Designing an antibody Fv against bacterial acyl carrier protein

Acyl carrier protein is a small, acidic bacterial protein that carries growing acyl chains during fatty acid synthesis. The site considered here is mostly helical, with charged side chains lying among aromatic and aliphatic ones.

Target sequence: MNAVSQRVKAIIAYYLDVPPELVLENSSLIDDLGADSLGVVEIVLAIEEEFGLDVDDEKADKISTVGDAIRYIEEVRMLRA

Starting antibody: VH: QVQLVQSGAEVKKPGSSVKVSCKASGYTINNDIISWVRQAPGQGLEYLGYIDVLFDYANYNEKFKGRVTITADKSTSTAYMELSSLRSEDTAVYYCARTSFGGDSILILTVWGQGTMVTVSS VL: DVVMTQSPLSLPVTLGQPASISCRSSQSVQFYSGIKRLNWFQQRPGQSPRRLIYKGSKRDSGVPDRFSGSGSGTDFTLKISRVEAEDVGVYYCMQDRQSPYTFGQGTKLEIK

The predicted pose of the binder on its target:
Amino acid sequence: MNAVSQRVKAIIAYYLDVPPELVLENSSLIDDLGADSLGVVEIVLAIEEEFGLDVDDEKADKISTVGDAIRYIEEVRMLRA
Amino acid sequence: QVQLVQSGAEVKKPGSSVKVSCKASGYTINNDIISWVRQAPGQGLEYLGYIDVLFDYANYNEKFKGRVTITADKSTSTAYMELSSLRSEDTAVYYCARTSFGGDSILILTVWGQGTMVTVSS
Amino acid sequence: DVVMTQSPLSLPVTLGQPASISCRSSQSVQFYSGIKRLNWFQQRPGQSPRRLIYKGSKRDSGVPDRFSGSGSGTDFTLKISRVEAEDVGVYYCMQDRQSPYTFGQGTKLEIK
């Protein structure tokens, strides 16, 4: 598990207050981890604040799984490199 | 075993700059956020800003009006804070502090350096 | 900036007695989800700060269970059920809900 994946999973587990073993790439933020739509927005905002990112709102709106969040952050990181 | 070791005390004249180092011992800082906090004598804690070492991105408390620069050197696992145009009110102990992402949670500001006294006097 | 206001600023306590420290924020430090971005730090004389409590009420590893945090929204409390000599120091609340992170003024706990 690379550093971005590990960090995103830790953030999601922290903000949803769920056991980290439940935070798998195919886990749905809403259906599996108990977020609601405002909770997903807060997770995205927390990720932006923690990472200092400028995020594309349209792509951020399409984040539904843990894997979606990891891929999004990996893309943003590559653009900033 | 995780430690942050800071550079030694400094005495500076007004108008000069100071650069404080913060070296990680027992690990690398590559996936960390390193924050800087100061404490003037007899006063409370004030947050200066941070560097996200993974993304090489720094964020600053705007109260310092561009006088602070925070950087990191991954090869030496060392973070730096530079404060320019020093004034007597910048006399303080400067701390670095680590936020880490340890698999199962975020450990926000859980490891602190020993502090570096910076005295600004004419 | 989120202003964090602590009360009292000076807290003399008899050994073995409880202590209570209040922290109020100028705006909510709680996410809609209920997660509280409120931390408590202890600074013993001559030492660096040490985190005691995170998420409003969760104790860090190695923190004695006589320390407890409670509260929500804008109002938070740190309690020490039985003050010991080693508890002397200054206690700070801190919010990490938004940048810049901000601390309360500190509460100096002393044994009287």
């Amino acid at each position: 598990m690379n550093a971005v994946s590990q960090r995103v999973k830790a953030i999601i587990a922290y903000y949803l207050d769920v056991p980290p073993e439940l935070v798998l790439e195919n886990s749905s933020l809403i259906d599996d981890l108990g977020a609601d739509s405002l909770g997903v927005v807060e997770i995205v905002l927390a990720i932006e604040e923690e990472f200092g990112l400028d995020v594309d709102d349209e792509k951020a709106d399409k984040i539904s799984t843990v894997g979606d969040a990891i891929r999004y952050i990996e893309e943003v990181r590559m653009l900033r490199a | 075993q995780v430690q942050l070791v800071q550079s030694g005390a400094e005495v500076k004249k007004p108008g000069s700059s100071v650069k404080v180092s913060c070296k990680a011992s027992g690990y690398t800082i590559n996936n960390d956020i390193i924050s800087w906090v100061r404490q003037a004598p007899g006063q409370g804690l004030e947050y200066l800003g941070y560097i996200d070492v993974l993304f090489d991105y720094a964020n600053y408390n705007e109260k310092f009006k561009g006088r602070v620069t925070i950087t990191a050197d991954k090869s030496t696992s060392t973070a730096y804070m530079e404060l320019s145009s020093l004034r007597s009110e910048d006399t303080a102990v400067y701390y670095c502090a680590r936020t880490s992402f340890g698999g199962d949670s975020i450990l926000i500001l859980t490891v602190w350096g020993q502090g570096t006294m910076v005295t600004v006097s004419s | 900036d989120v202003v964090m206001t602590q009360s009292p600023l000076s807290l003399p306590v008899t050994l073995g007695q409880p202590a209570s420290i209040s922290c109020r924020s100028s705006q909510s430090v709680q996410f809609y989800s209920g997660i509280k971005r409120l931390n408590w730090f202890q600074q013993r004389p001559g030492q660096s700060p040490r985190r005691l409590i995170y998420k409003g009420s969760k104790r860090d590893s190695g923190v004695p269970d006589r320390f407890s945090g409670s509260g929500s929204g804008t109002d938070f409390t740190l309690k020490i059920s039985r003050v010991e000599a080693e508890d002397v120091g200054v206690y700070y609340c801190m919010q990490d809900r938004q940048s810049p992170y901000t601390f309360g003024q500190g509460t100096k706990l002393e044994i009287k």

Numbering runs sequentially along each chain, without an antibody numbering scheme. Antibody residues are marked heavy-chain or light-chain. All structures and effects on binding are computed rather than measured, and each outcome reflects how a prediction judges the interface.

The first step applies heavy-chain L54Y in CDR-H2 and D104F in CDR-H3 to the starting design, and is predicted to be deleterious. Originally the leucine rests against target A3, R7 and R77, and the aspartate against target P20. The aromatic replacements may be too bulky, but the variant cannot be placed reliably on the target, so no contacts can confirm this. The starting design remains the current lead.

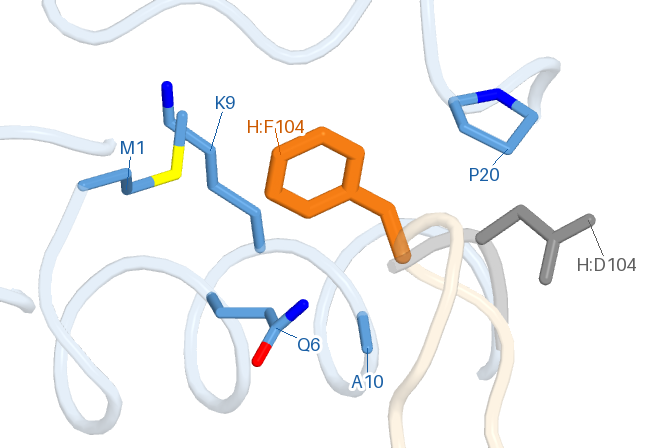
Heavy-chain D104F is shown near target K9, A10 and P20, with the old side chain gray, the new one orange and target residues blue. In every panel, a dashed line is a polar contact in that particular model; the text goes by what most predictions agree on, which may be fewer bonds.

Next comes heavy-chain D104G alone, and predicted affinity increases. Where aspartate leaned on target P20, glycine only grazes K9, A10, A13 and P20. Elsewhere, heavy-chain F101 gains packing against target A10, and light-chain Y32 against target E42. Removing the side chain probably lets CDR-H3 settle closer to the helix. This variant becomes the current lead.

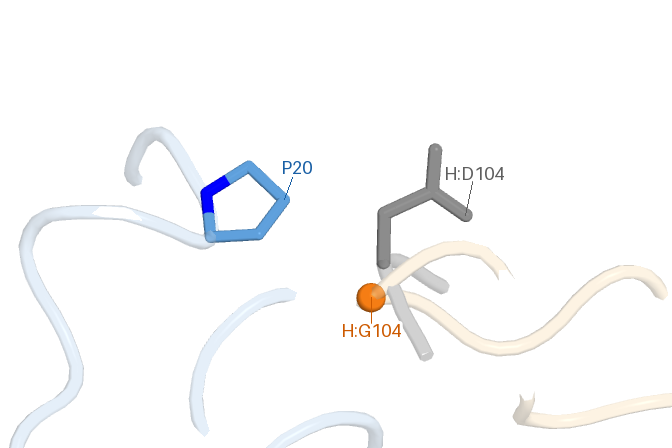
Heavy-chain D104G is shown beside target P20.

Pairing heavy-chain N31D in CDR-H1 with light-chain F31L in CDR-L1 is predicted to be beneficial. The asparagine packed against target A3 and hydrogen-bonded to Q6 and R7, whereas the aspartate bonds to R7 through its backbone. The leucine keeps the phenylalanine's contact with target Y15 but gives up E42 and A46, while light-chain I35 gains packing against target D17. These mostly reduced contacts do not explain the gain. Both substitutions are carried forward.

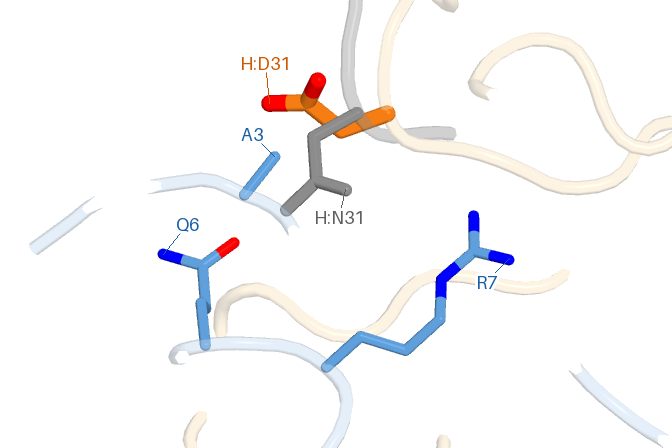
Heavy-chain N31D is shown with target A3, Q6 and R7.

With light-chain R37S in CDR-L1 and K55L in CDR-L2, predicted affinity decreases. The arginine hydrogen-bonded to target Y14 and Y15, but serine makes no lasting contact. Leucine preserves the lysine's packing against target Y14, yet cannot replace its hydrogen bond to the Y14 backbone or its salt bridge with D17. Either loss could account for the result, and the pair is dropped.

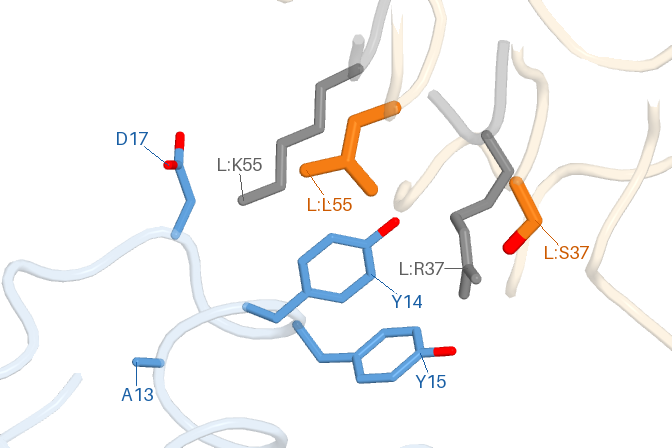
Light-chain K55L and R37S are shown with target Y14, Y15 and D17.

The following step combines heavy-chain D52N in CDR-H2, heavy-chain I108P in CDR-H3 and light-chain I35V in CDR-L1, and is predicted to be strongly deleterious. In the current lead, these positions respectively form a salt bridge with target R7, brush Y14 and lie against D17. The variant has no dependable modelled pose, so the cause is uncertain, although proline could distort CDR-H3 by restricting its backbone. The current lead stands.

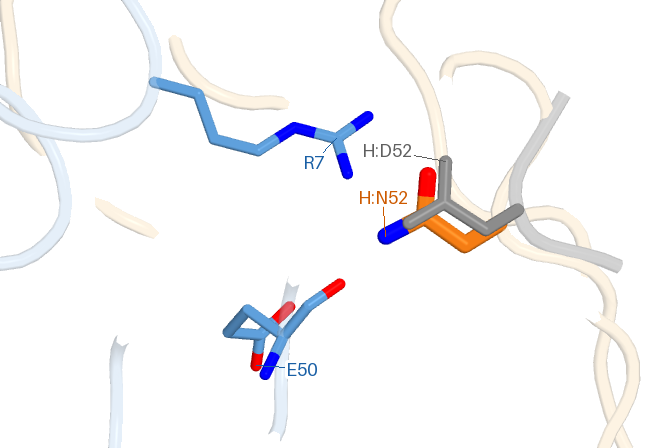
Heavy-chain D52N is shown near target R7 and E50, with the variant laid onto the earlier design's pose.

Heavy-chain I33D in CDR-H1 is then tried with heavy-chain D52N and light-chain R37L, and predicted affinity increases greatly. The isoleucine hardly reached target R7 and E50, whereas the new aspartate forms a salt bridge with R7, despite lying near the like-charged E50. The asparagine exchanges the old salt bridge for hydrogen bonds to target R7 and to the side chain and backbone of E50. In effect, the negative charge facing R7 moves to another loop, leaving an amide that can both accept and donate hydrogen bonds.

Meanwhile, light-chain L37 packs against target Y14 and Y15 in place of the arginine's hydrogen bonding. Target Y14 also gains packing from heavy-chain I108 and a hydrogen bond from light-chain D96. Light-chain I35 reaches target L16, although light-chain S33 loses its backbone bond to target E42. All three substitutions are kept and share the credit. Heavy-chain D52N has now appeared with opposite outcomes, which shows why a group's result cannot be assigned to each member.

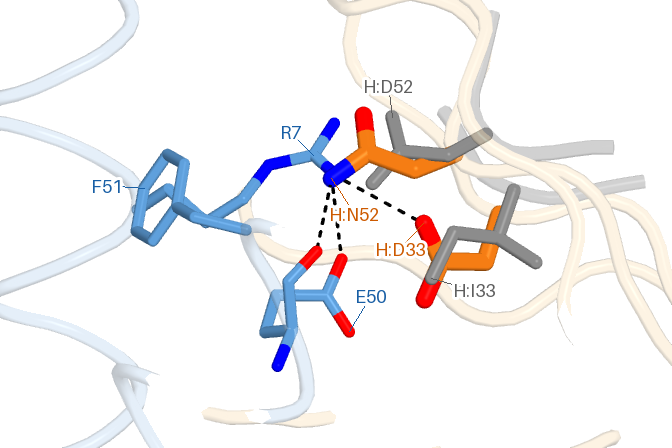
Heavy-chain D52N and I33D are shown with target R7, E50 and F51.

Heavy-chain Y50R and Y57L in CDR-H2, together with G103T in CDR-H3, are predicted to be neutral. Arginine turns a marginal contact with target E49 into a salt bridge, leucine shifts packing from target G52 to F51, and threonine only skims target P20, as glycine did. The salt bridge may merely repay the cost of taking charges out of water, or the changes may cancel. None is adopted.

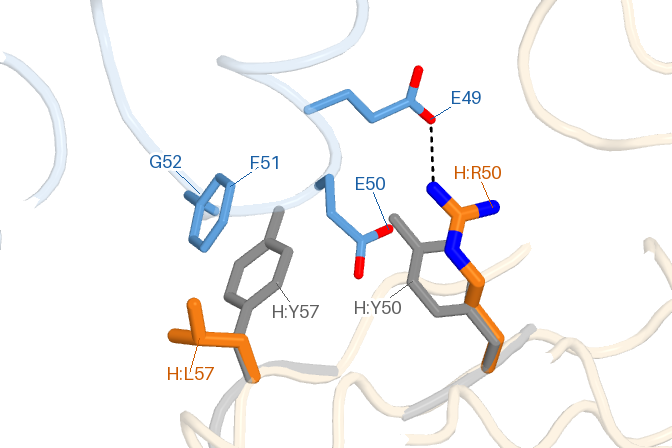
Heavy-chain Y57L and Y50R are shown with target E49, E50, F51 and G52.

The combination of heavy-chain F55V in CDR-H2 and light-chain Y32S in CDR-L1 is predicted to be beneficial. Valine retains contact with target F51 and R77 while losing V4, and nearby heavy-chain Y57 gains packing against target E50. Serine keeps the tyrosine's contact with target L38 and its backbone bond to E42, and adds hydrogen bonds to D36, E42 and the backbone of G39. A hydroxyl on a short side chain seems to suit this acidic patch, though its effect is not isolated. Both substitutions enter the current lead.

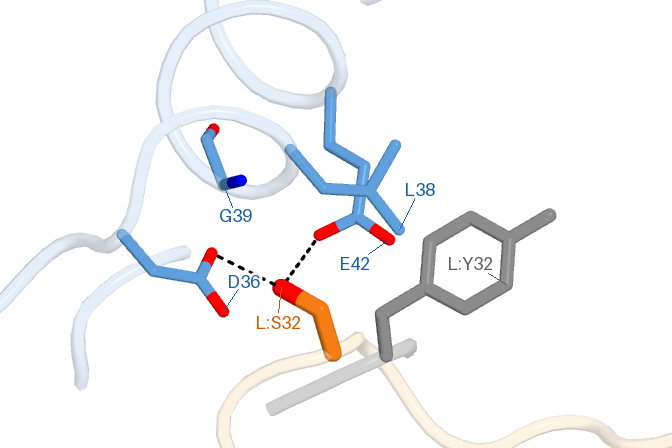
Light-chain Y32S is shown with target D36, L38, G39 and E42.

Making the heavy-chain reversion D31N alongside S105I in CDR-H3 leaves predicted affinity about the same. Asparagine adds a side-chain hydrogen bond to target R7 while keeping the backbone bond. Isoleucine rests against target P20, which serine only brushed, and heavy-chain I106 gains contact with target A10. Extra contacts evidently need not improve a prediction, and the current lead is unchanged.

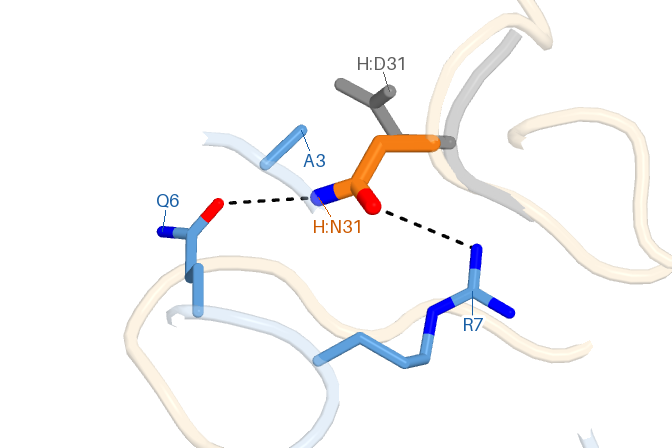
Heavy-chain D31N is shown with target A3, Q6 and R7.

When heavy-chain G104Y joins light-chain S33E in CDR-L1 and D96R in CDR-L3, predicted affinity decreases sharply. Tyrosine restores bulk against target P20, and packing against target A10 passes from heavy-chain F101 to I106. Glutamate, replacing a serine that grazed target Y15, bonds to the backbone of D36 but sits near that residue's negative charge. Arginine hydrogen-bonds to target Y15, where aspartate bonded to Y14. Crowding, repulsion and the lost bond are all plausible causes, and the set is discarded.

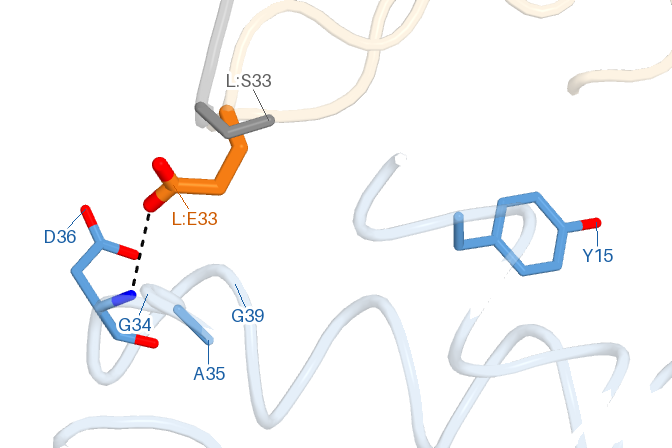
Light-chain S33E is shown with target Y15, D36 and G39.

Heavy-chain N59A in CDR-H2, with F101E and I108M in CDR-H3, is predicted to be highly deleterious. Phenylalanine lay against target R7 and A10, whereas glutamate contacts A3. Methionine loses the isoleucine's packing against target Y14, and alanine loses a faint contact with E49. The antibody also shifts, undoing the contacts of heavy-chain N52 and L54 with target R7 and of heavy-chain Y57 with target E50. The original hydrophobic CDR-H3 side chains probably help hold the pose, and the current lead is retained.

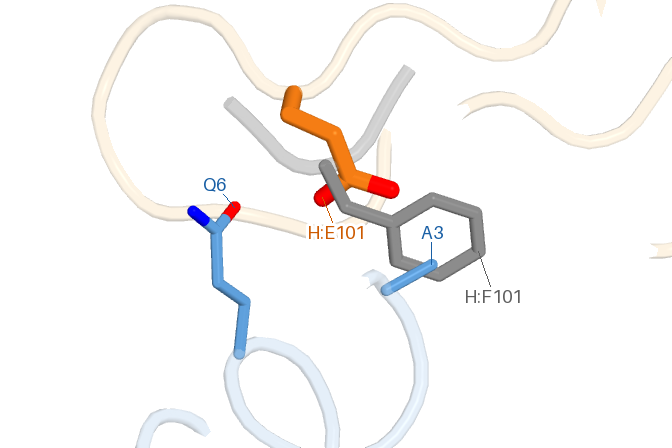
Heavy-chain F101E is shown near target A3 and Q6, with the old binder laid onto the new pose.

Light-chain L37I and, in CDR-L2, K58D bring a large decrease in predicted affinity. Isoleucine, which branches closer to the backbone than leucine, keeps target Y14 but loses Y15. Aspartate cannot reproduce the lysine's salt bridge with target D17 and makes no stable contact. Packing also disappears between heavy-chain I108 and target Y14, and between light-chain I35 and target L16. Shape and charge may both contribute, and neither substitution is kept.

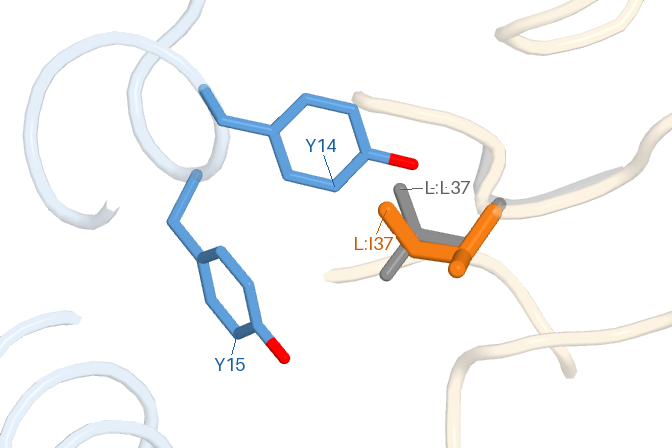
Light-chain L37I is shown with target Y14 and Y15.

On its own, heavy-chain D31E is predicted to be neutral. Glutamate adds packing against target A3 and preserves the backbone bond to R7. That bond needs no particular side chain, which may explain the tolerance here. The aspartate stays.

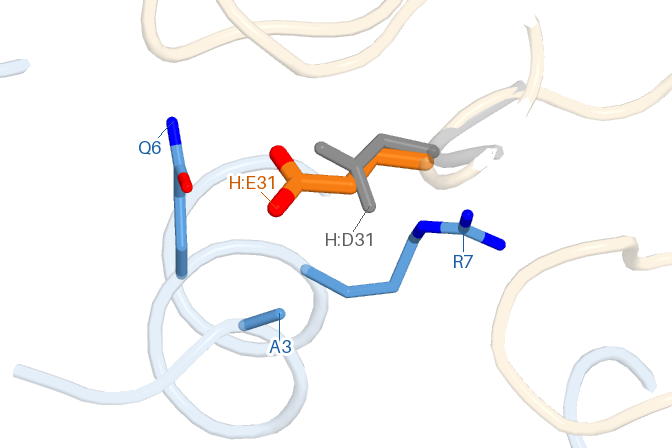
Heavy-chain D31E is shown with target A3, Q6 and R7.

The neighbouring CDR-H1 substitution, heavy-chain D32E, leaves predicted affinity essentially unchanged. Either acid makes only glancing contact with target R7, so the added length appears to offer nothing. It is not carried forward.

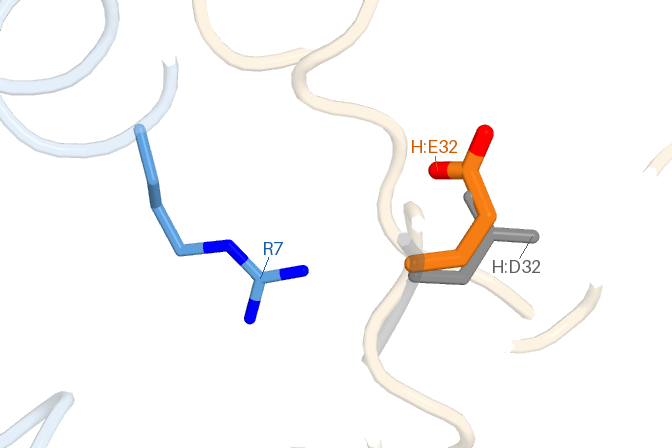
Heavy-chain D32E is shown beside target R7.

Heavy-chain I106L in CDR-H3, combined with light-chain S32D in CDR-L1 and R97P in CDR-L3, is predicted to be deleterious. Leucine keeps target Y14 but loses I11. Aspartate still touches target L38, but forfeits the serine's hydrogen bonds and puts negative charge near E42, while proline removes the arginine's salt bridge to that same residue. Light-chain L31 also loses target Y15. New contacts from the heavy-chain D32 backbone to target R7 and from heavy-chain F101 to target I11 apparently do not compensate, and the variant is set aside.

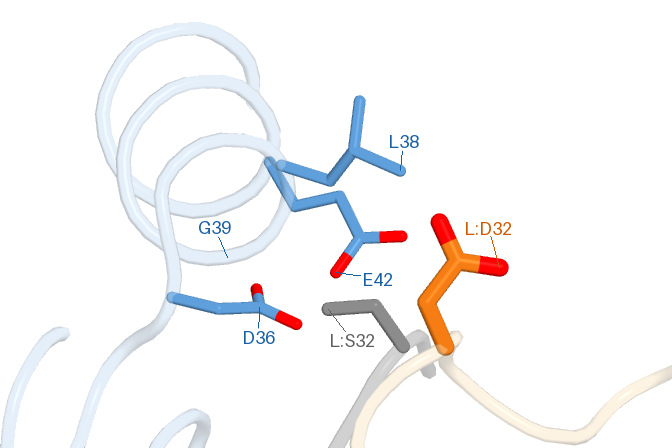
Light-chain S32D is shown with target D36, L38, G39 and E42.

The best design overall carries heavy-chain N31D, I33D, D52N, F55V and D104G with light-chain F31L, Y32S and R37L. Its interface is modelled with confidence, and its predicted affinity is far above that of the start.

Final antibody: VH: QVQLVQSGAEVKKPGSSVKVSCKASGYTINDDDISWVRQAPGQGLEYLGYINVLVDYANYNEKFKGRVTITADKSTSTAYMELSSLRSEDTAVYYCARTSFGGGSILILTVWGQGTMVTVSS VL: DVVMTQSPLSLPVTLGQPASISCRSSQSVQLSSGIKLLNWFQQRPGQSPRRLIYKGSKRDSGVPDRFSGSGSGTDFTLKISRVEAEDVGVYYCMQDRQSPYTFGQGTKLEIK

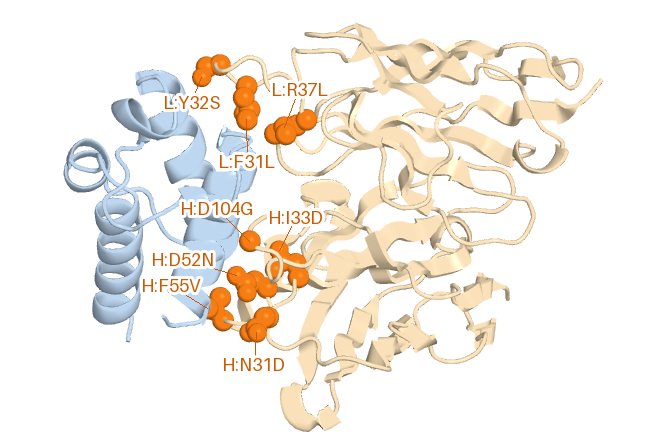
The whole final complex is shown with the target pale blue, the binder pale orange and side chains that differ from the start as orange spheres.

Against this target, the predictions favor a hydrophobic centre with well-matched polar groups around it. Heavy-chain F101, I106 and I108 and light-chain L37 together cover target R7, A10, I11, Y14 and Y15, with light-chain D96 bonding to Y14. Glycine at heavy-chain position 104 is the only gain traced to a single substitution. Target R7 and E50 are best served by an acid at heavy-chain position 33 paired with an amide at 52, while valine at heavy-chain 55 suffices for target F51 and R77. The acidic patches favor light-chain K55 and K58 opposite target D17, light-chain R97 opposite target E42, and a small neutral hydrogen-bond donor at light-chain position 32.

Heavy-chain positions 31 and 32 tolerate conservative changes. The warnings all come from combined substitutions, so they are less certain. The predictions disfavor acids at light-chain positions 32, 33 and 58, aromatic bulk at heavy-chain 104, an acid at heavy-chain 101, proline at heavy-chain 108 or light-chain 97, and changes that loosen the packing around target Y14 and Y15.